# Packing Against a Leucine-Rich Groove: A Minibinder Workshop

## The chemical problem

The target is a putative regulatory protein from Streptomyces, or possibly one domain of it. The site is mostly greasy: L17, A18, A21, L87, L88 and L91 lie on helices, with L68 and P70 beside them. Polar loop residues, including E71, R72 and H76, line one edge. A binder must cover the oily surface with well-fitted side chains and also satisfy the exposed polar backbone at the rim.

Target: MGGQVGWPFLTPHARVLAAIARTPDARIRDIAFACQITERTAHTVVSDLERAGFLTRKRVGRRNHYVLHPERGRCHPAEVRLSVPALLVLLTG

The starting binder is a 91-residue minibinder that meets this site with its helices 1 and 2.

Starting binder: MSEEELERYIRILEKLARIAEKTDSPNEQALFWILIRMLREYGFSEEEWAEIEAAAEAGAESEREALKRFFAAQARMFRRRLERLRRRAAQ

Modelled complex:
């Protein structure tokens, strides 16, 4: 649940969203490496973000291609919550 | 919101305005819009947001310009709050 080493203010969801924004055709293993999380966690986080409406994916060959949707995502507790302080730090760090 | 938090947010938002001015990546721009929407919901009153929106949308000729203006307007609004806190602390 918690326990990300070195990132006490960042959630995996914020990190994965930012990683996908930079590399929209990243493989799950690439996302996991960039975000310092397991591949299982990366799969779960990508699914959470998709379910909440922040992104969609298409299969292109052996890779997913991701598109972010700023108007669709939900920020309420019943869906994926993105921490504003965490995103601010990540995007400027 | 404390004075220290306001100072931190102002610095970050001013940096984001500079970054947004220089990006043409559609997904990076989308991420910036997500952040702007989140800040609307958690950082500003409806009255404050109306002022931010009016300042940001006036005369923007590109998406990069609009993003830059939104971040800058948010920073200016937090700077007004910080100035009010400092004046009260000086009394």
């Amino acid at each position: 649940m918690g326990g990300q080493v070195g990132w006490p203010f960042l959630t995996p969801h914020a990190r994965v969203l930012a990683a996908i924004a930079r590399t929209p055709d990243a493989r799950i293993r690439d996302i996991a490496f960039a975000c310092q999380i397991t591949e299982r966690t990366a799969h779960t986080v990508v699914s959470d973000l998709e379910r909440a409406g922040f992104l969609t994916r298409k299969r292109v060959g052996r890779r997913n291609h991701y598109v972010l949707h700023p108007e669709r995502g939900r920020c309420h507790p019943a869906e994926v919550r993105l921490s504003v302080p965490a995103l601010l730090v990540l995007l400027t760090g | 919101m404390s004075e220290e938090e306001l100072e931190r947010y102002i610095r970050i938002l001013e940096k984001l305005a500079r970054i947004a001015e220089k990006t043409d990546s559609p997904n990076e721009q989308a991420l910036f819009w997500i952040l702007i929407r989140m800040l609307r919901e958690y950082g500003f009153s409806e009255e404050e947001w109306a002022e931010i929106e009016a300042a940001a949308e006036a005369g923007a000729e590109s998406e990069r310009e609009a993003l830059k203006r939104f971040f800058a307007a948010q920073a200016r609004m937090f700077r007004r709050r910080l100035e009010r806190l400092r004046r009260r602390a000086a009394q």

In the starting model, binder Y9 and I12 on helix 1 pack on target L88, while L31, F32 and L35 on helix 2 cover the target's leucines. Binder R37 hydrogen-bonds through its side chain to the backbone of target P70 and G73.

All structures and binding outcomes here are computed, by scoring model-generated interfaces, and none is measured. Each variant is compared with the template, the best design so far.

## Helix 1 facing L88

**Is I12K/E41Y/A66R an upgrade over the template for binding?**

Result: No, it's a predicted downgrade, of plain size. In the template, binder I12 packs on target L88, E41 at the end of helix 2 only grazes C75, and A66 on helix 4 has no steady contact. The variant's model settles on no reliable placement, so its new contacts can't be read. One possible reason is that lysine brings a charge to a spot where isoleucine met leucine, but three replacements arrive together. The template stays.

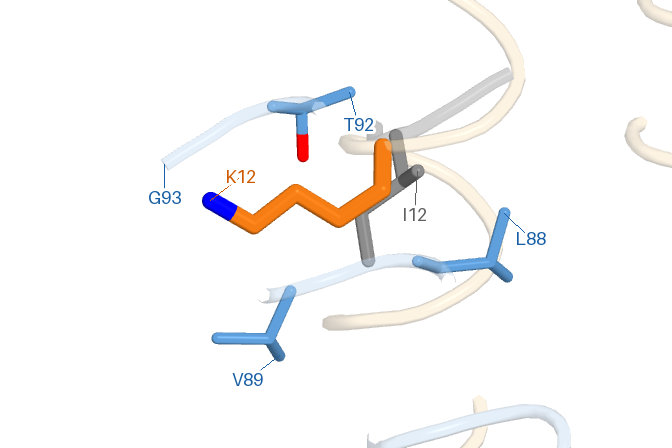
Close-up of I12K, with the old side chain gray, the new one orange, and target residues L88, V89, T92 and G93 blue. Throughout, dashed lines are the polar contacts of just the one model drawn; some don't hold up in repeat predictions, and the text doesn't count them.

**Does I12K/F32L/W33V leave binding unchanged?**

Result: No, predicted binding goes down, by a large margin. On helix 2 of the template, F32 packs on target L91 and W33 on P70, while I12 covers L88. The model gives no dependable pose for the variant. Both helix 2 replacements are smaller than the aromatics they displace, so lost packing is a plausible cause, though no single replacement can be blamed. The template stays.

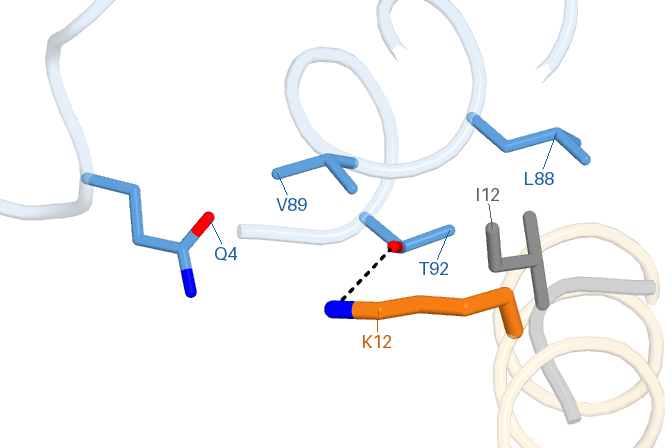
Close-up of I12K, with target residues Q4, L88, V89 and T92.

## The middle of helix 2

**Would the K15M/L31F/R37Q variant outcompete the template for the target?**

Result: No, plausibly it would lose, and the predicted drop is large. In the template, K15 on helix 1 packs on target T92 and hydrogen-bonds to its backbone, L31 nestles among L17, A18, A21 and L91, and R37 hydrogen-bonds to the backbone of P70 and G73. The variant's pose is too uncertain to show what survives. Phenylalanine is bulkier than leucine and may crowd the pocket around L31, but the shared blame can't be divided. The template stays.

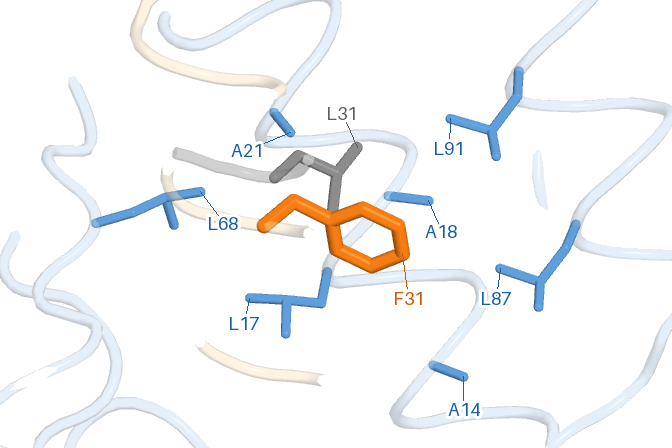
Close-up of L31F, with target residues A14, L17, A18, A21, L68, L87 and L91.

**Would I34A/M38L/Y42I leave the binder binding the target any differently from the template?**

Result: Yes, more weakly, with a large predicted loss. Binder I34 packs on target F54 and P70, and M38 on C75, V84 and L87; Y42, in the loop after helix 2, has no steady contact. The variant has no trustworthy pose. Alanine is much smaller than isoleucine and probably covers F54 and P70 poorly, though the other two replacements may contribute. The template stays.

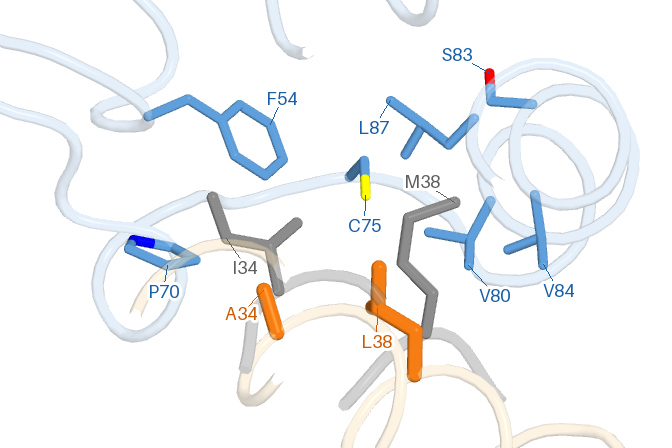
Close-up of M38L and I34A, with target residues F54, P70, C75, V80, S83, V84 and L87.

## The two ends of the contact face

**Is I12K/K22Q/E41Y an upgrade over the template for binding?**

Result: Yes, it's a predicted upgrade, and a large one. K12 still packs on target L88, as I12 did. At the far end of helix 2, E41 merely brushed C75, whereas Y41 packs on C75, H76 and P77, and neighboring Y42 now reaches V84. Residue 22 touches nothing steadily before or after. A likely reason is that tyrosine offers a broad aromatic surface where glutamate offered a small charged one, though the variant doesn't isolate it. All three replacements carry forward into the new template.

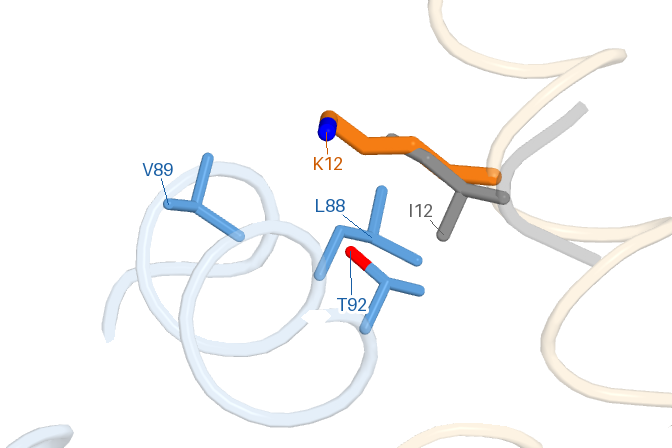
Close-up of I12K, with target residues L88, V89 and T92.

## Around P70 and L91

**Does L13M/W33V leave binding unchanged?**

Result: No, predicted binding goes down, by a large margin. In the template, L13 on helix 1 makes only slight contact with target L88, while W33 on helix 2 packs on P70. No dependable pose emerges for the variant. Valine has far less surface than tryptophan to lay against proline, which may matter, but L13M is changed alongside it. The template stays.

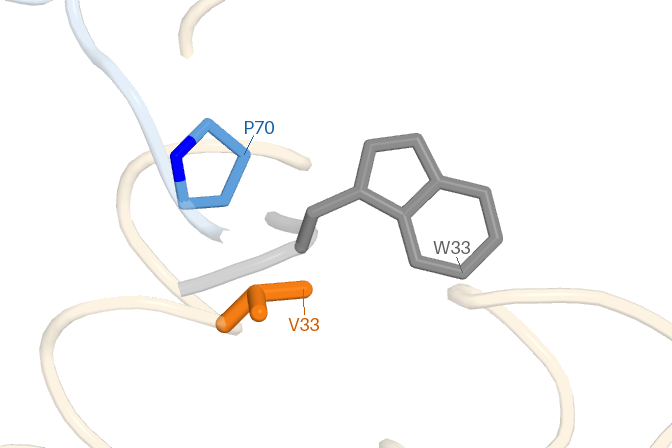
Close-up of W33V, with target residue P70.

**Would the F32L/W33V variant outcompete the template for the target?**

Result: No, plausibly it would lose, again with a large predicted drop. Two neighbors on helix 2 change: F32, which packs on target L91, and W33, which packs on P70. The model can't place the variant firmly. Both replacements remove an aromatic ring, so reduced packing is a reasonable inference, but the pair doesn't show which loss counts more. The template stays.

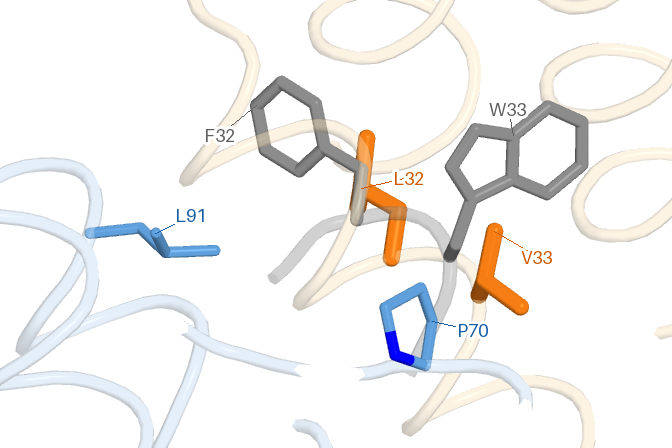
Close-up of W33V and F32L, with target residues P70 and L91.

**Would L6I/F32L/E83R leave the binder binding the target any differently from the template?**

Result: Yes, more weakly, with a large predicted loss. This time the new contacts can be read. F32 packs on target L91 in the template, but L32 holds no steady contact. L6 on helix 1 and E83 on helix 4 have none before or after. The lost packing on L91 is the clearest candidate cause, since leucine is smaller than phenylalanine and lacks its ring. The template stays.

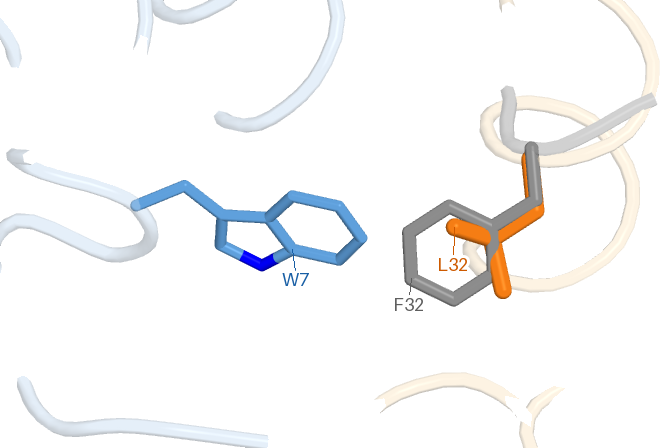
Close-up of F32L, with the old binder laid onto the new pose and target residue W7 drawn.

**Is E28H/F32M/L39Y an upgrade over the template for binding?**

Result: No, it's a predicted downgrade, and a large one. All three positions are on helix 2: E28 lightly touches target R22, F32 packs on L91, and L39 packs on V84. The variant's contacts can't be read with confidence. Losing E28's negative charge beside an arginine, losing F32's ring, or putting a bulkier tyrosine against V84 could each hurt, and the variant can't separate them. The template stays.

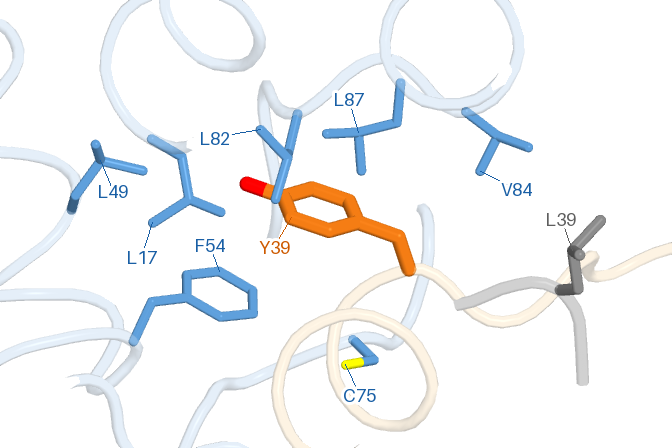
Close-up of L39Y, with the variant laid onto the earlier design's pose and target residues L17, L49, F54, C75, L82, V84 and L87 drawn.

**Does R8T/W33V/A66R leave binding unchanged?**

Result: No, predicted binding goes up, by a plain margin. V33 still packs on target P70, as W33 did, and binder N27 on helix 2 gains packing on L68. Residues 8 and 66, on helices 1 and 4, have no steady target contact in either design. Valine is small but still hydrophobic, so it can plausibly serve against proline; the earlier losses that included W33V therefore can't be pinned on it alone. All three replacements carry forward.

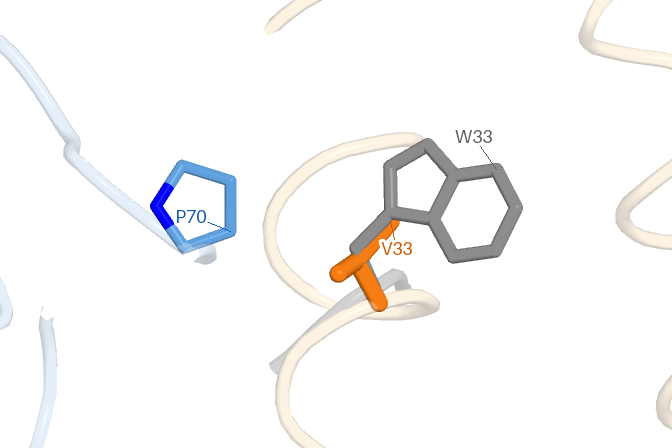
Close-up of W33V, with target residue P70.

## Away from the target surface

**Would the L6I/F70Y variant outcompete the template for the target?**

Result: Plausibly not; the two are predicted to be evenly matched. Neither L6 on helix 1 nor F70 on helix 4 has steady target contact, and their replacements have none either. Both swaps are conservative, which fits the small effect. The template stays.

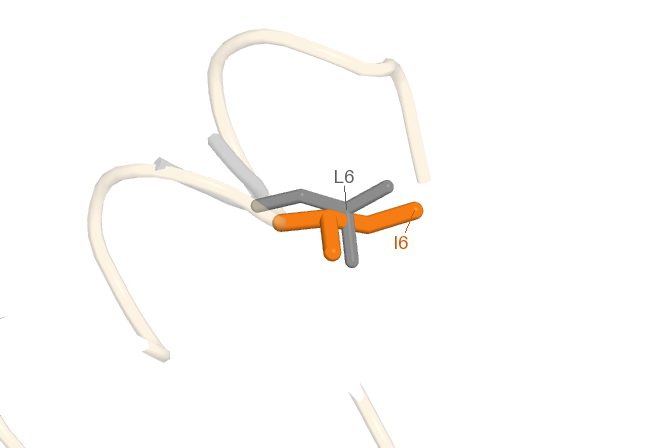
Close-up of L6I, where no target residue is close enough to be drawn.

## Helix 2 against F54, P70 and L91

**Would F32T/I34M leave the binder binding the target any differently from the template?**

Result: Yes, more weakly, with a large predicted loss. F32 packs on target L91, and I34 packs on F54 and P70. The variant has no reliable pose to compare. Threonine is small and partly polar, a poor likely substitute for phenylalanine against leucine, but I34M may share the blame. The template stays.

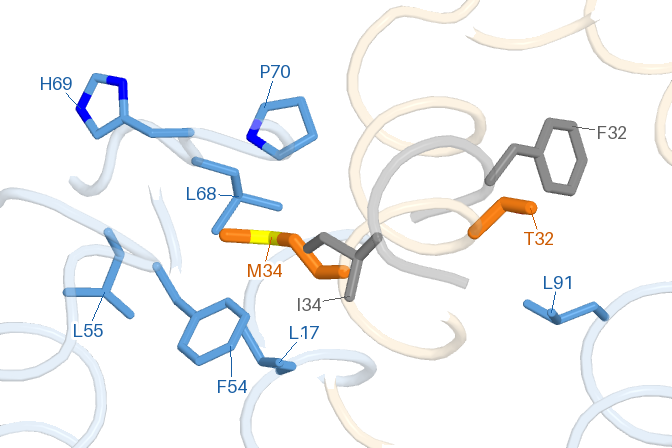
Close-up of I34M and F32T, with target residues L17, F54, L55, L68, H69, P70 and L91.

## The T92 edge

**Is K15T/Q74I an upgrade over the template for binding?**

Result: Yes, it's a predicted upgrade, of plain size. On helix 1, K15 packs on target T92 and hydrogen-bonds to its backbone. T15 keeps the packing without that hydrogen bond, so the bond appears dispensable here. Residue 74 on helix 4 has no steady target contact either way, and the contacts don't explain the gain. Both replacements carry forward.

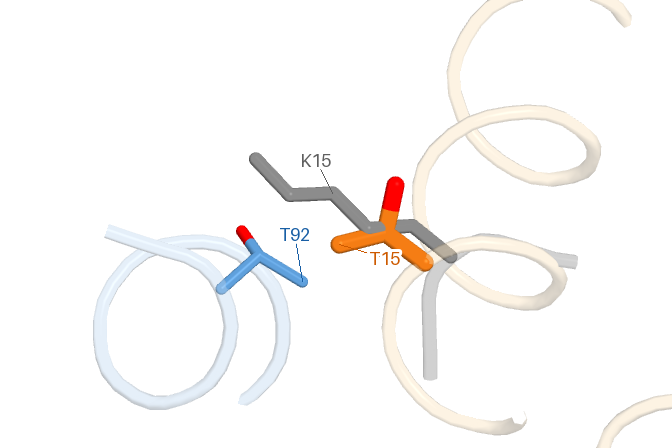
Close-up of K15T, with target residue T92.

**Does T15Y/F32Q/R37H leave binding unchanged?**

Result: No, predicted binding goes down, by a large margin. Y15 still packs on target T92, but Q32 barely meets L91, which F32 had covered. R37 had hydrogen-bonded to the backbone of P70 and G73 and packed on E71 and C75; H37 keeps no steady contact. Binder M38 also loses C75, while L35 gains L91. Polar glutamine suits a leucine poorly, and histidine is shorter than arginine, so both losses probably contribute. The template stays.

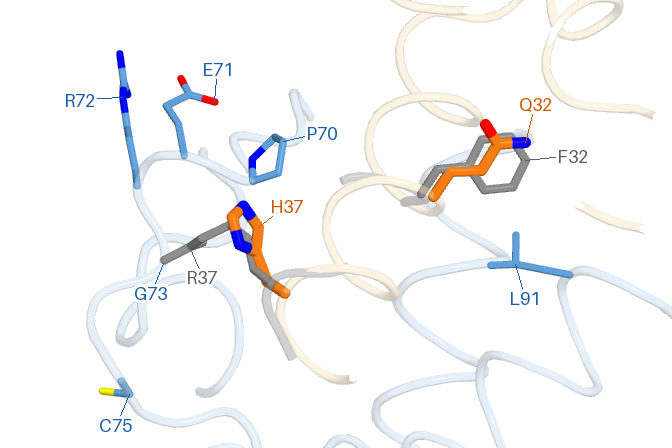
Close-up of R37H and F32Q, with target residues P70, E71, R72, G73, C75 and L91.

## The leucine-lined core

**Would the Y9L/K12L/L35F variant outcompete the template for the target?**

Result: No, plausibly it would lose, with a large predicted drop. On helix 1, Y9 packs on target L88 and K12 on L88 and T92; on helix 2, L35 packs on V84, L87 and L88. The variant's pose is unresolved. Phenylalanine may be too bulky where leucine fits among those side chains, but the helix 1 replacements could matter as much. The template stays.

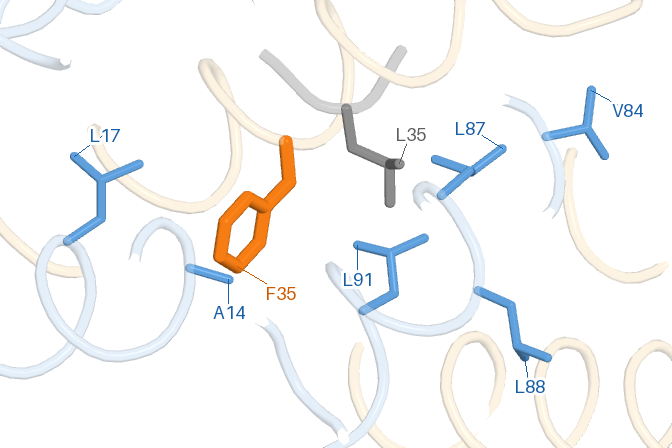
Close-up of L35F, with target residues A14, L17, V84, L87, L88 and L91.

**Would L13A/N27Q/L31A leave the binder binding the target any differently from the template?**

Result: Yes, more weakly, with a large predicted loss. L31 packs on target L17, A18, A21 and L91, but A31 only skims L17, A21 and L68. N27 hydrogen-bonds to the backbone of A21 and packs on A21 and L68; Q27 keeps only the A21 packing. L13's slight touch on L88 disappears. The whole pose shifts: I34 gains L17, while L35 loses V84 and R37 loses E71 and C75. Alanine's small side chain probably leaves the greasy pocket underfilled, though the other changes cloud the cause. The template stays.

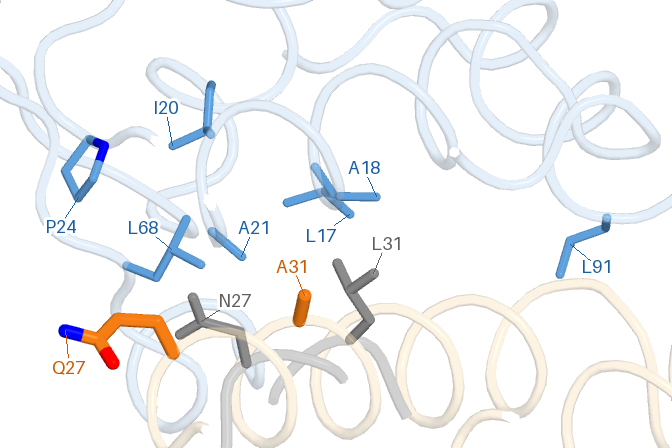
Close-up of L31A and N27Q, with target residues L17, A18, I20, A21, P24, L68 and L91.

## The best design

The best design is the template carrying I12K, K22Q, E41Y, R8T, W33V, A66R, K15T and Q74I. It is predicted to bind far better than the starting binder.

Final binder: MSEEELETYIRKLETLARIAEQTDSPNEQALFVILIRMLRYYGFSEEEWAEIEAAAEAGAESERERLKRFFAAIARMFRRRLERLRRRAAQ

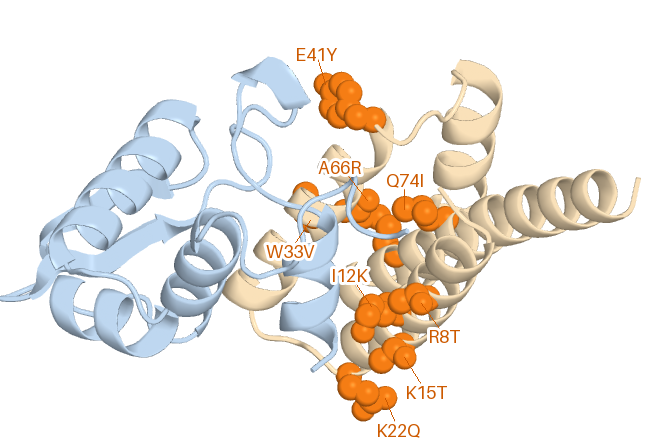
The whole final complex, with the target pale blue, the binder pale orange, and the side chains that differ from the start shown as orange spheres.

## What this target wants from a binder

The predictions favor a hydrophobic helix 2. Keep leucine at 31 and 35, where the target's leucines and alanines crowd around: phenylalanine at either position, and alanine at 31, appear only in losing variants. Keep phenylalanine at 32 against L91. Leucine, methionine, threonine and glutamine all appear there only in large losses, always with other replacements. Isoleucine at 34 suits F54 and P70, and neither alanine nor methionine does well in its place, with the same caveat.

At the polar rim, the predictions favor arginine at 37, which reaches the backbone of P70 and G73; glutamine and histidine there come only with losses. Asparagine at 27 plays a similar role at A21. Tyrosine at 41 adds an aromatic surface over C75, H76 and P77, although it also appears in one losing variant.

Some positions are more forgiving. Position 33 accepts valine against P70, and position 15 accepts threonine against T92. Lysine at 12 can still pack on L88, but its results depend on its companions.

Avoid shrinking or polarizing the side chains over L91, and avoid adding bulk in the leucine-lined pocket. Because almost every variant combines replacements, single changes at 32, 31 and 37 would be the most informative next tests.